# Stepwise mutation of a minibinder against shikimate kinase

The binder covers a surface of shikimate kinase from Eubacteriales made of several helices and neighboring loops, where nonpolar side chains lie among acidic and basic ones. The binder itself is a helical protein of 90 residues. All structures and binding effects described here are computed predictions, not measurements.

Target sequence: MKNIYLCGFMGCGKSTVGRLTAKQMSMKFLDLDEYIEKKHGCTIPEIFEQRGEQAFRALETETLRELAATSGYIIATGGGTMVSPLNAEIARQNGSIVFLDLPFDTCYERIAGDSNRPVVQSNSRAGLLEIFNYRVPLYRAHATYSVDASHSPKSISEQIKLLFG

Starting binder sequence: MSKREKLKKESMELAKELQKYGEEAMDFVYGIALDVLKEAKGQEAVDEIFEKHKEEGYFSLELFEDILEALEEEELEKIKKALEELLESQ

Co-folded model of the target and the binder:
């Protein structure tokens, strides 16, 4: 089974849907950010601090090239991963990209509910909307399939399974 | 150094400090700047920034600096204040 890469805005449920879909399809689950952190022995914030954001983006692309030689993974990607045309092309070499399409208000409500920093979230909603409006068209353009992610994780996973059945 | 140039420098320094908190913090930095730019200069100015940086496939401090260059003191003060609040919440 070729790899399946999940993309979407923060709060869209990539990890939750990814873990359930991997179980339902007898595939392995991998969170790209966690994999990068484990491989390099430091957190992404530490990579940003020590080497800068451009270095992290290079590691992200390098890791996708490595994963392109594998199979049988459901891979949850970061919010910026599949915005890159290069990353999307690499992922499509050995897999398919599924965009978890969720409206901004729902993404934001989930981010606000999960954060320990509510002041930042409430003061920055308009800013996140600008990022969302930039990224969502790119996720949709780069994806093999788009899935309405406003349903339960189980329903979303069943829809993904049907796409690849 | 003019007040405008001082505000740009201070805003860049704040953005660089916020890099220590990773991708999500930087998404807020870029989003705040883009929102201020849109309000001051309209969607066309935002689209021009996106077009200039489209080949990178990600946002960058270079993009942030270009936004600051397009703005005047009033807008730069808004960005600086918002970034100070963001840093304090980290």

Each step mutates the parent, the best design so far, and is compared with it. Kinase residues are marked "target"; all others belong to the binder.

## Step 1. I32V+D35S

In helix 2, I32 grazes target S124 and G127, while D35 rests on target A126 near the like charge of target E130. Predicted binding strength for I32V+D35S is higher than for the parent, and both mutations are kept. S35 still meets target A126, and V32 skims target G127. Relief of charge repulsion may contribute, although this step cannot separate the two mutations.

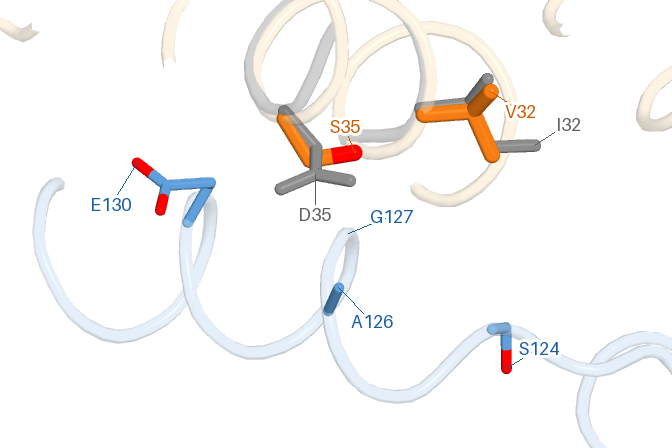
I32V+D35S near target S124, A126, G127 and E130, with old side chains gray, new ones orange and target residues blue. These views use one predicted model apiece and draw its polar contacts as dashes; a bond that most other predictions lack is treated as absent in the text.

## Step 2. Q19L

Q19, in helix 1, lightly contacts target P45, F48, E49 and E53. Modeling suggests that, upon Q19L, the binder gains affinity, so this variant becomes the parent. L19 settles against target E53, and F28 gains contact with target V120 and L128. Leucine plausibly suits the nonpolar stem of the glutamate.

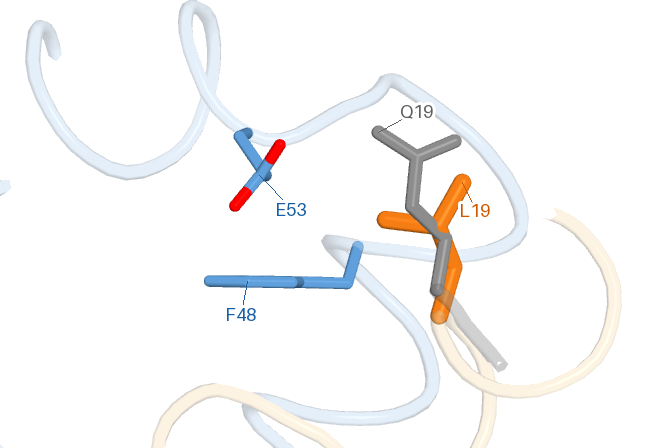
Q19L beside target F48 and E53.

## Step 3. L19F+E23D+Y58W+F59I

L19 contacts target E53. E23, in helix 2 near target D33, forms a salt bridge with target R57, touches target F48 and hydrogen-bonds to the backbone of target G80. Loop residue Y58 meets target R57, and F59 meets target I131 and Y134. The combination is predicted to be unfavorable for binding and is dropped. F19 shifts to target F48, and W58 and I59 keep their partners. D23 loses the salt bridge but stays near target D33, so its shorter reach is one possible cause.

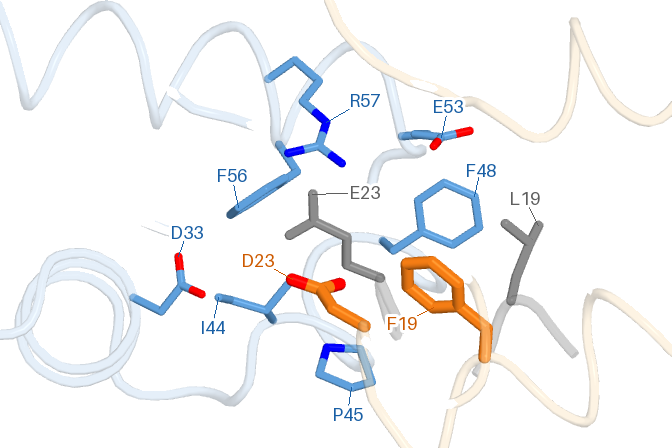
E23D and L19F among target D33, F48, E53 and R57.

## Step 4. V32I

V32 lies at the fringe of target N123 and G127, and V32I restores the starting residue. Computed binding is weaker than for the parent, so valine stays. This implies that I32V contributes to the gain in step 1. I32 only brushes target S124 and G127, and the contacts do not explain the preference.

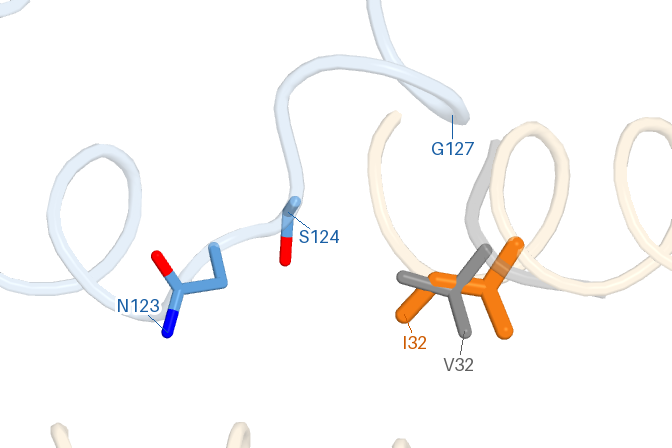
V32I near target N123, S124 and G127.

## Step 5. E23V+D27A

E23 pairs with target R57, while D27, a helical turn away, pairs with target R135 and touches target M10. Upon E23V+D27A, the binder is predicted to lose much of its affinity, and the parent stands. The variant cannot be placed reliably on the target. Removing both carboxylates probably costs an electrostatic anchor.

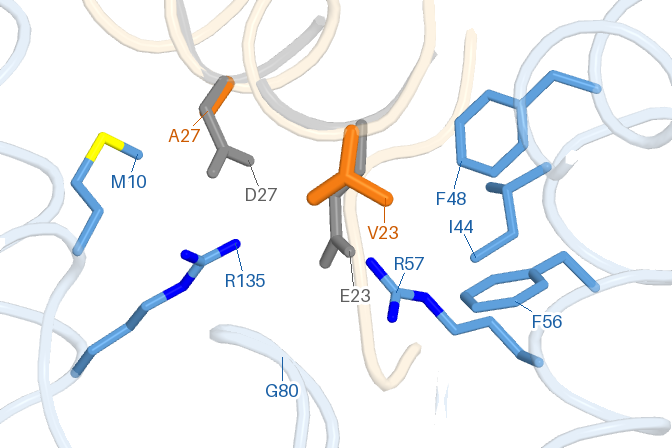
E23V+D27A laid onto the parent's pose, near target M10, R57 and R135.

## Step 6. L34K

L34, in helix 2, lies against target E130. L34K is computed to be strongly unfavorable and is discarded. No dependable binding mode emerges. Although lysine could in principle pair with the glutamate, leucine's nonpolar bulk may matter more, for either the interface or the binder's fold.

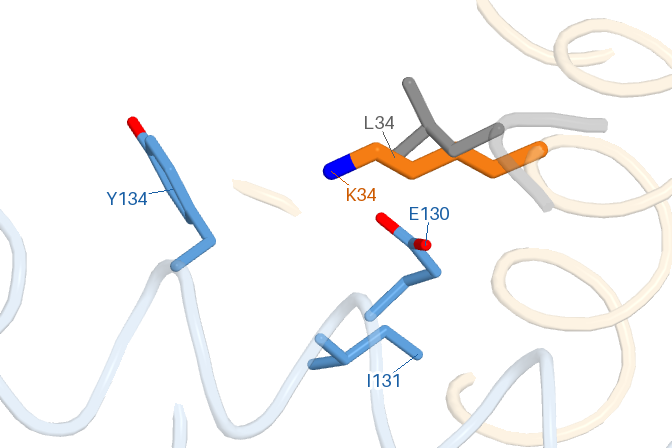
L34K beside target E130, I131 and Y134.

## Step 7. E23D+F28K

E23 bridges to target R57, and F28, also in helix 2, nestles against target V120, S124 and L128. Predicted binding for E23D+F28K falls far below that of the parent, which remains. The bound arrangement is uncertain. A shortened acid and a charge facing a largely nonpolar patch could both be responsible.

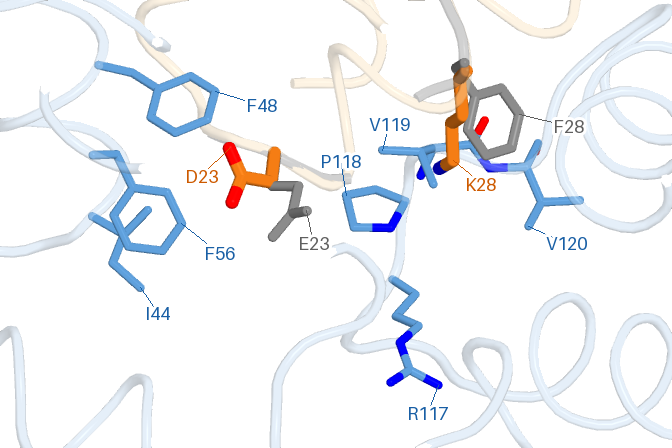
E23D+F28K laid onto the parent's pose, near target F48, P118 and V120.

## Step 8. L19R+F28E

L19 touches target E53, and F28 covers target V120, S124 and L128. Modeling suggests that L19R+F28E costs affinity, and neither mutation is kept. R19 maintains the contact with target E53, while E28 hydrogen-bonds to target S124. That bond probably fails to repay the lost aromatic packing.

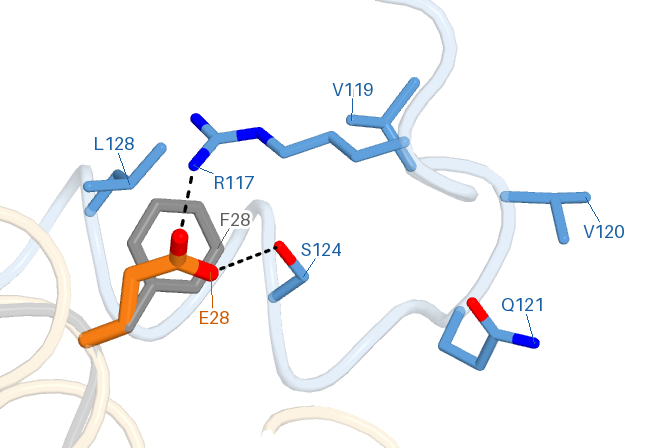
F28E near target V120, S124 and L128.

## Step 9. K20R+E23W

K20, in helix 1, leans on target E49, while E23 engages target F48, R57 and G80. K20R+E23W is predicted to be unfavorable and is set aside. R20 makes only glancing contact. W23 spreads over target I44, F48, F56 and R57, but this packing apparently does not offset the lost polar bonds and the packing lost by L19, M26 and Y30.

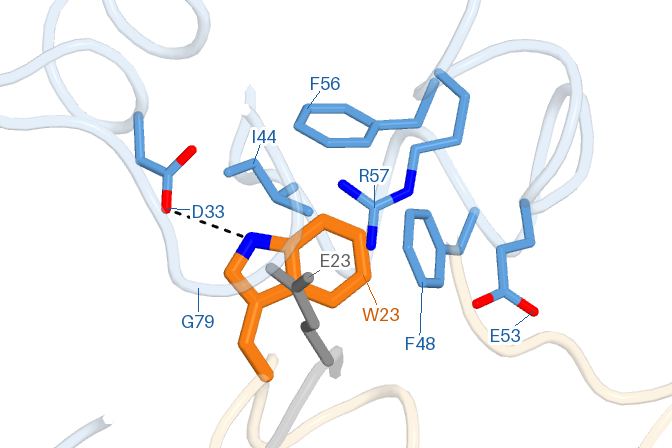
E23W among target I44, F48, F56 and R57.

## Step 10. Y21R+G31A+A33G+F59L

Y21, in helix 1, grazes target P45. In helix 2, G31 skims target G127, E130 and I131, and A33 has no lasting target contact. F59 rests on target I131 and Y134. Modeled binding is stronger than for the parent, and all four mutations carry forward. A31 now fits against target G127 and L128, and F28 reaches target I111 and P118. Contacts at the other mutated positions are unchanged. The added methyl group may fill a small gap, but its effect is not isolated.

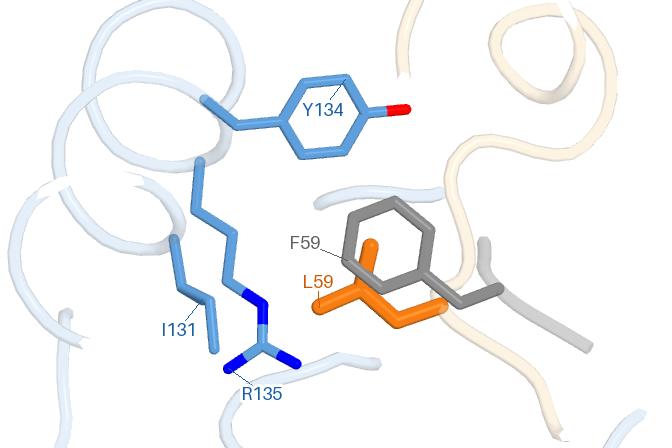
F59L beside target I131, Y134 and R135.

## Step 11. Q43K+V46K+Y58E+L86V

In helix 3, Q43 hydrogen-bonds to target E130 and V46 lies against it. Y58 contacts target R57 and S84 and hydrogen-bonds to target N87. L86, in helix 5, brushes target P118 and V119. Upon these mutations, the binder is predicted to lose affinity sharply, and the parent is retained. K46 and E58 form salt bridges with target E130 and R57, respectively, while K43 and V86 disengage. The new ion pairs seemingly cannot replace the lost hydrogen bonds and ring packing.

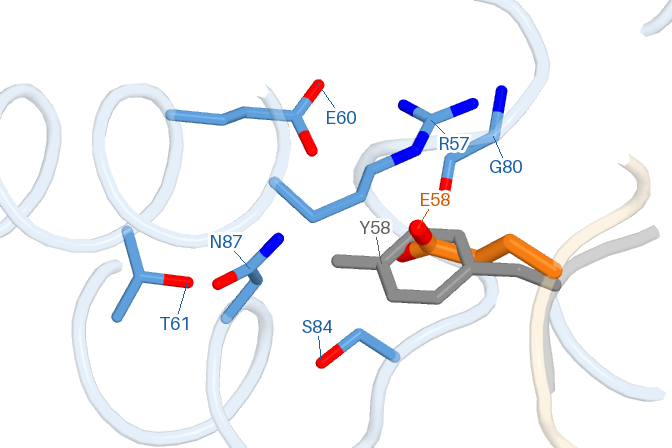
Y58E near target R57, E60, S84 and N87.

## Step 12. K20Q+V36S+V46I+L59R

K20 forms a salt bridge with target E49, and V36, in helix 2, grazes target N123. V46 touches target E130, and L59 covers target I131 and Y134. This set is strongly unfavorable for predicted binding and is rejected. Q20 moves to target P45, S36 disengages and I46 keeps its partner. R59 pairs with target E60 near the like charge of target R57, which loses its bridge to E23. The vacated nonpolar patch and broken ion pairs may share the blame.

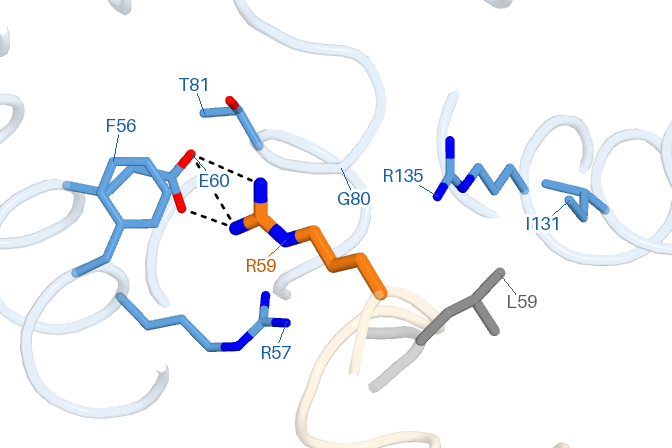
L59R among target R57, E60, G80 and I131.

## Step 13. V46I+L59E

V46 again starts against target E130, and L59 against target I131 and Y134. Expected binding strength for V46I+L59E is lower than for the parent, which stays. I46 holds its contact, whereas E59 leaves the patch and sits near acidic target E53. Position 59 thus appears to prefer a nonpolar residue, although V46I accompanies both charged substitutions.

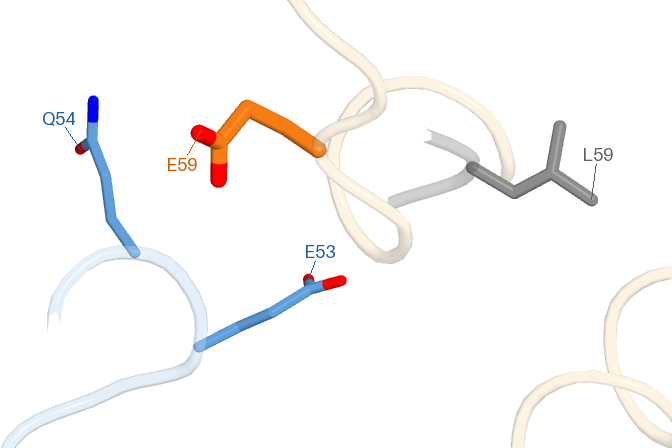
L59E near target E53 and Q54, with the parent laid onto the new pose.

## Step 14. E23Y+A31Y+Q43N+L61H

E23 pairs with target R57, A31 abuts target G127 and L128, and Q43 bonds to target E130. The backbone of L61, in helix 4, hydrogen-bonds to target E53. Modeling suggests a large loss of affinity, and the mutations are dropped. No trustworthy complex is obtained. Tyrosine may overcrowd position 31, compounding the removal of the acid at position 23.

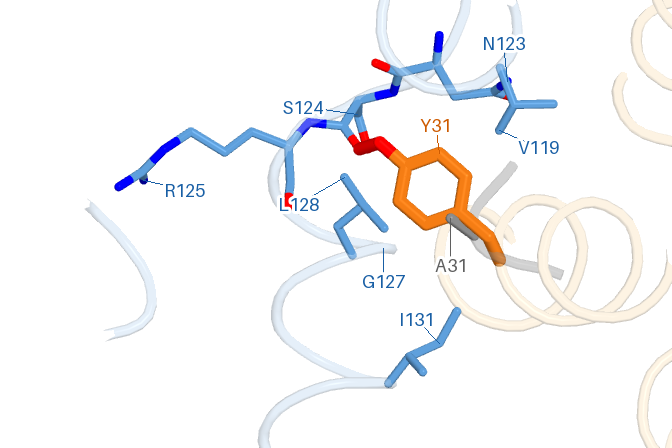
A31Y near target S124, G127, L128 and I131.

## Step 15. Y58W+L61Y

Y58 engages target R57, S84 and N87, and the L61 backbone bonds to target E53. Y58W+L61Y is computed to be unfavorable and is not adopted. W58 retains only target R57, Y61 scarcely reaches target E53, and the G57 backbone loses its hydrogen bond to target Y134. The larger rings may unsettle the loop.

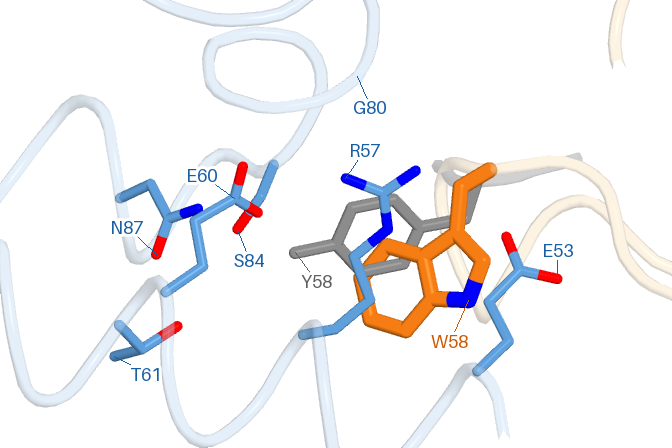
Y58W beside target R57, S84 and N87.

## Step 16. R21N+Y30H+S60T+L61Q

R21 skims target P45. Y30, in helix 2, and the L61 backbone hydrogen-bond to target E53, which loop residue S60 lightly touches. Predicted binding is about level with the parent, which is kept. N21 disengages and H30 loses the hydrogen bond, but T60 presses against target E53 and Q61 preserves the backbone bond. These positions may be tolerant, or gains and losses may cancel.

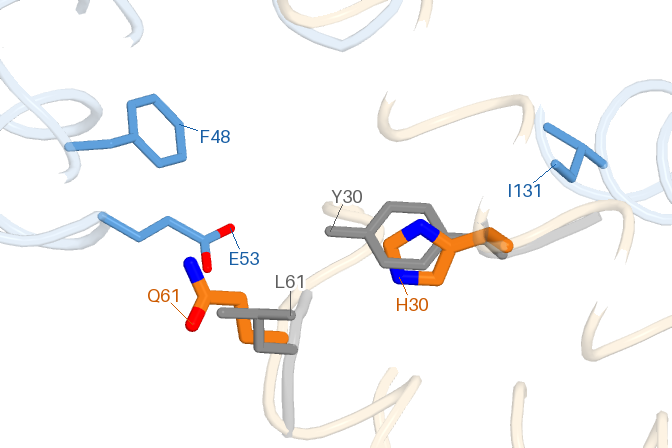
L61Q and Y30H near target F48, E53 and I131.

## Step 17. F50V

F50, in helix 3, lies across target E130 and Y134. Upon F50V, the modeled binder loses affinity, so phenylalanine stays. V50 hardly reaches target Y134, and L34 and Y58 also lose contacts. Valine is probably too small to fill the ring's space.

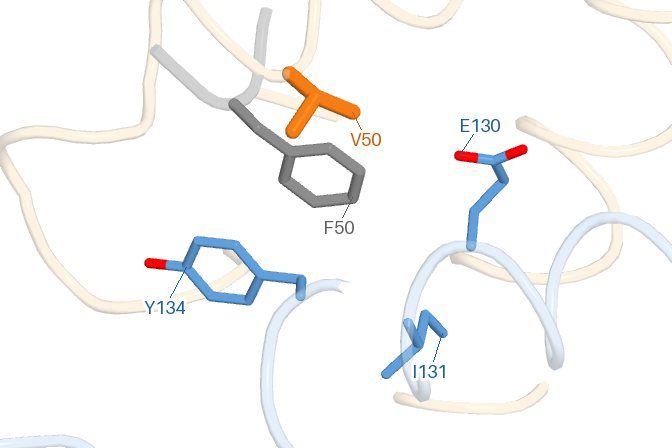
F50V beside target E130, I131 and Y134.

## Step 18. F50E

F50E replaces the same ring, which contacts target E130 and Y134, with an acid. The mutation is predicted to be strongly unfavorable and is discarded. E50 loses the packing and lies near target E130. Added charge repulsion would explain a larger penalty than with valine.

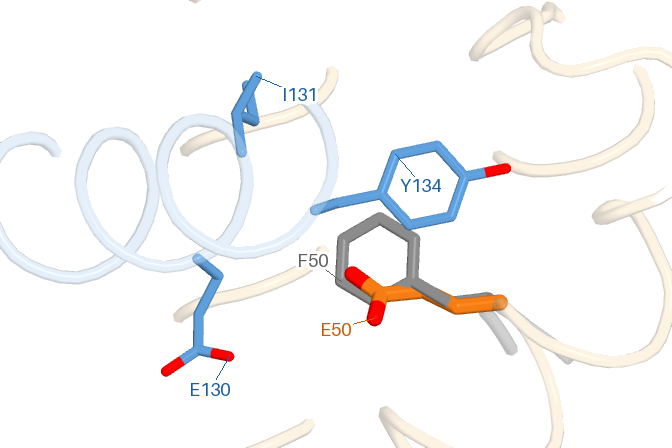
F50E beside target E130, I131 and Y134.

## Final design

The best design comes from step 10 and carries Q19L+Y21R+G31A+I32V+A33G+D35S+F59L. Its predicted binding is far better than that of the starting design, and its interface is modeled with confidence.

Final binder sequence: MSKREKLKKESMELAKELLKRGEEAMDFVYAVGLSVLKEAKGQEAVDEIFEKHKEEGYLSLELFEDILEALEEEELEKIKKALEELLESQ

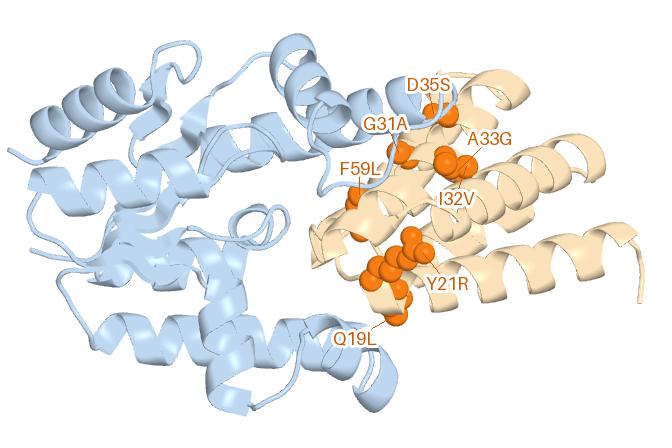
The final complex, with the target pale blue, the binder pale orange and side chains that differ from the start as orange spheres.

## What the target wants from a binder

The predictions favor a helix 2 that combines ion pairs with nonpolar packing. E23 and D27 pair with target R57 and R135, F28 covers target I111, P118, V120 and L128, and L34 meets target I131. Around target Y134, they favor an aromatic ring at position 50 and a nonpolar residue at 59, with neighboring Y58 supplying both packing and a hydrogen bond. Leucine is preferred to glutamine at 19 and valine to isoleucine at 32, while small, uncharged residues at 31 and 35 accompany gains.

The predictions disfavor charge at positions 28, 34, 50 and 59, replacement of E23, a small side chain at 50 and probably bulk at 31. Single mutations support the preferences at 19, 32, 34 and 50; the rest are inferred from combinations. New salt bridges or larger rings bring no predicted benefit in the variants that sacrifice established contacts.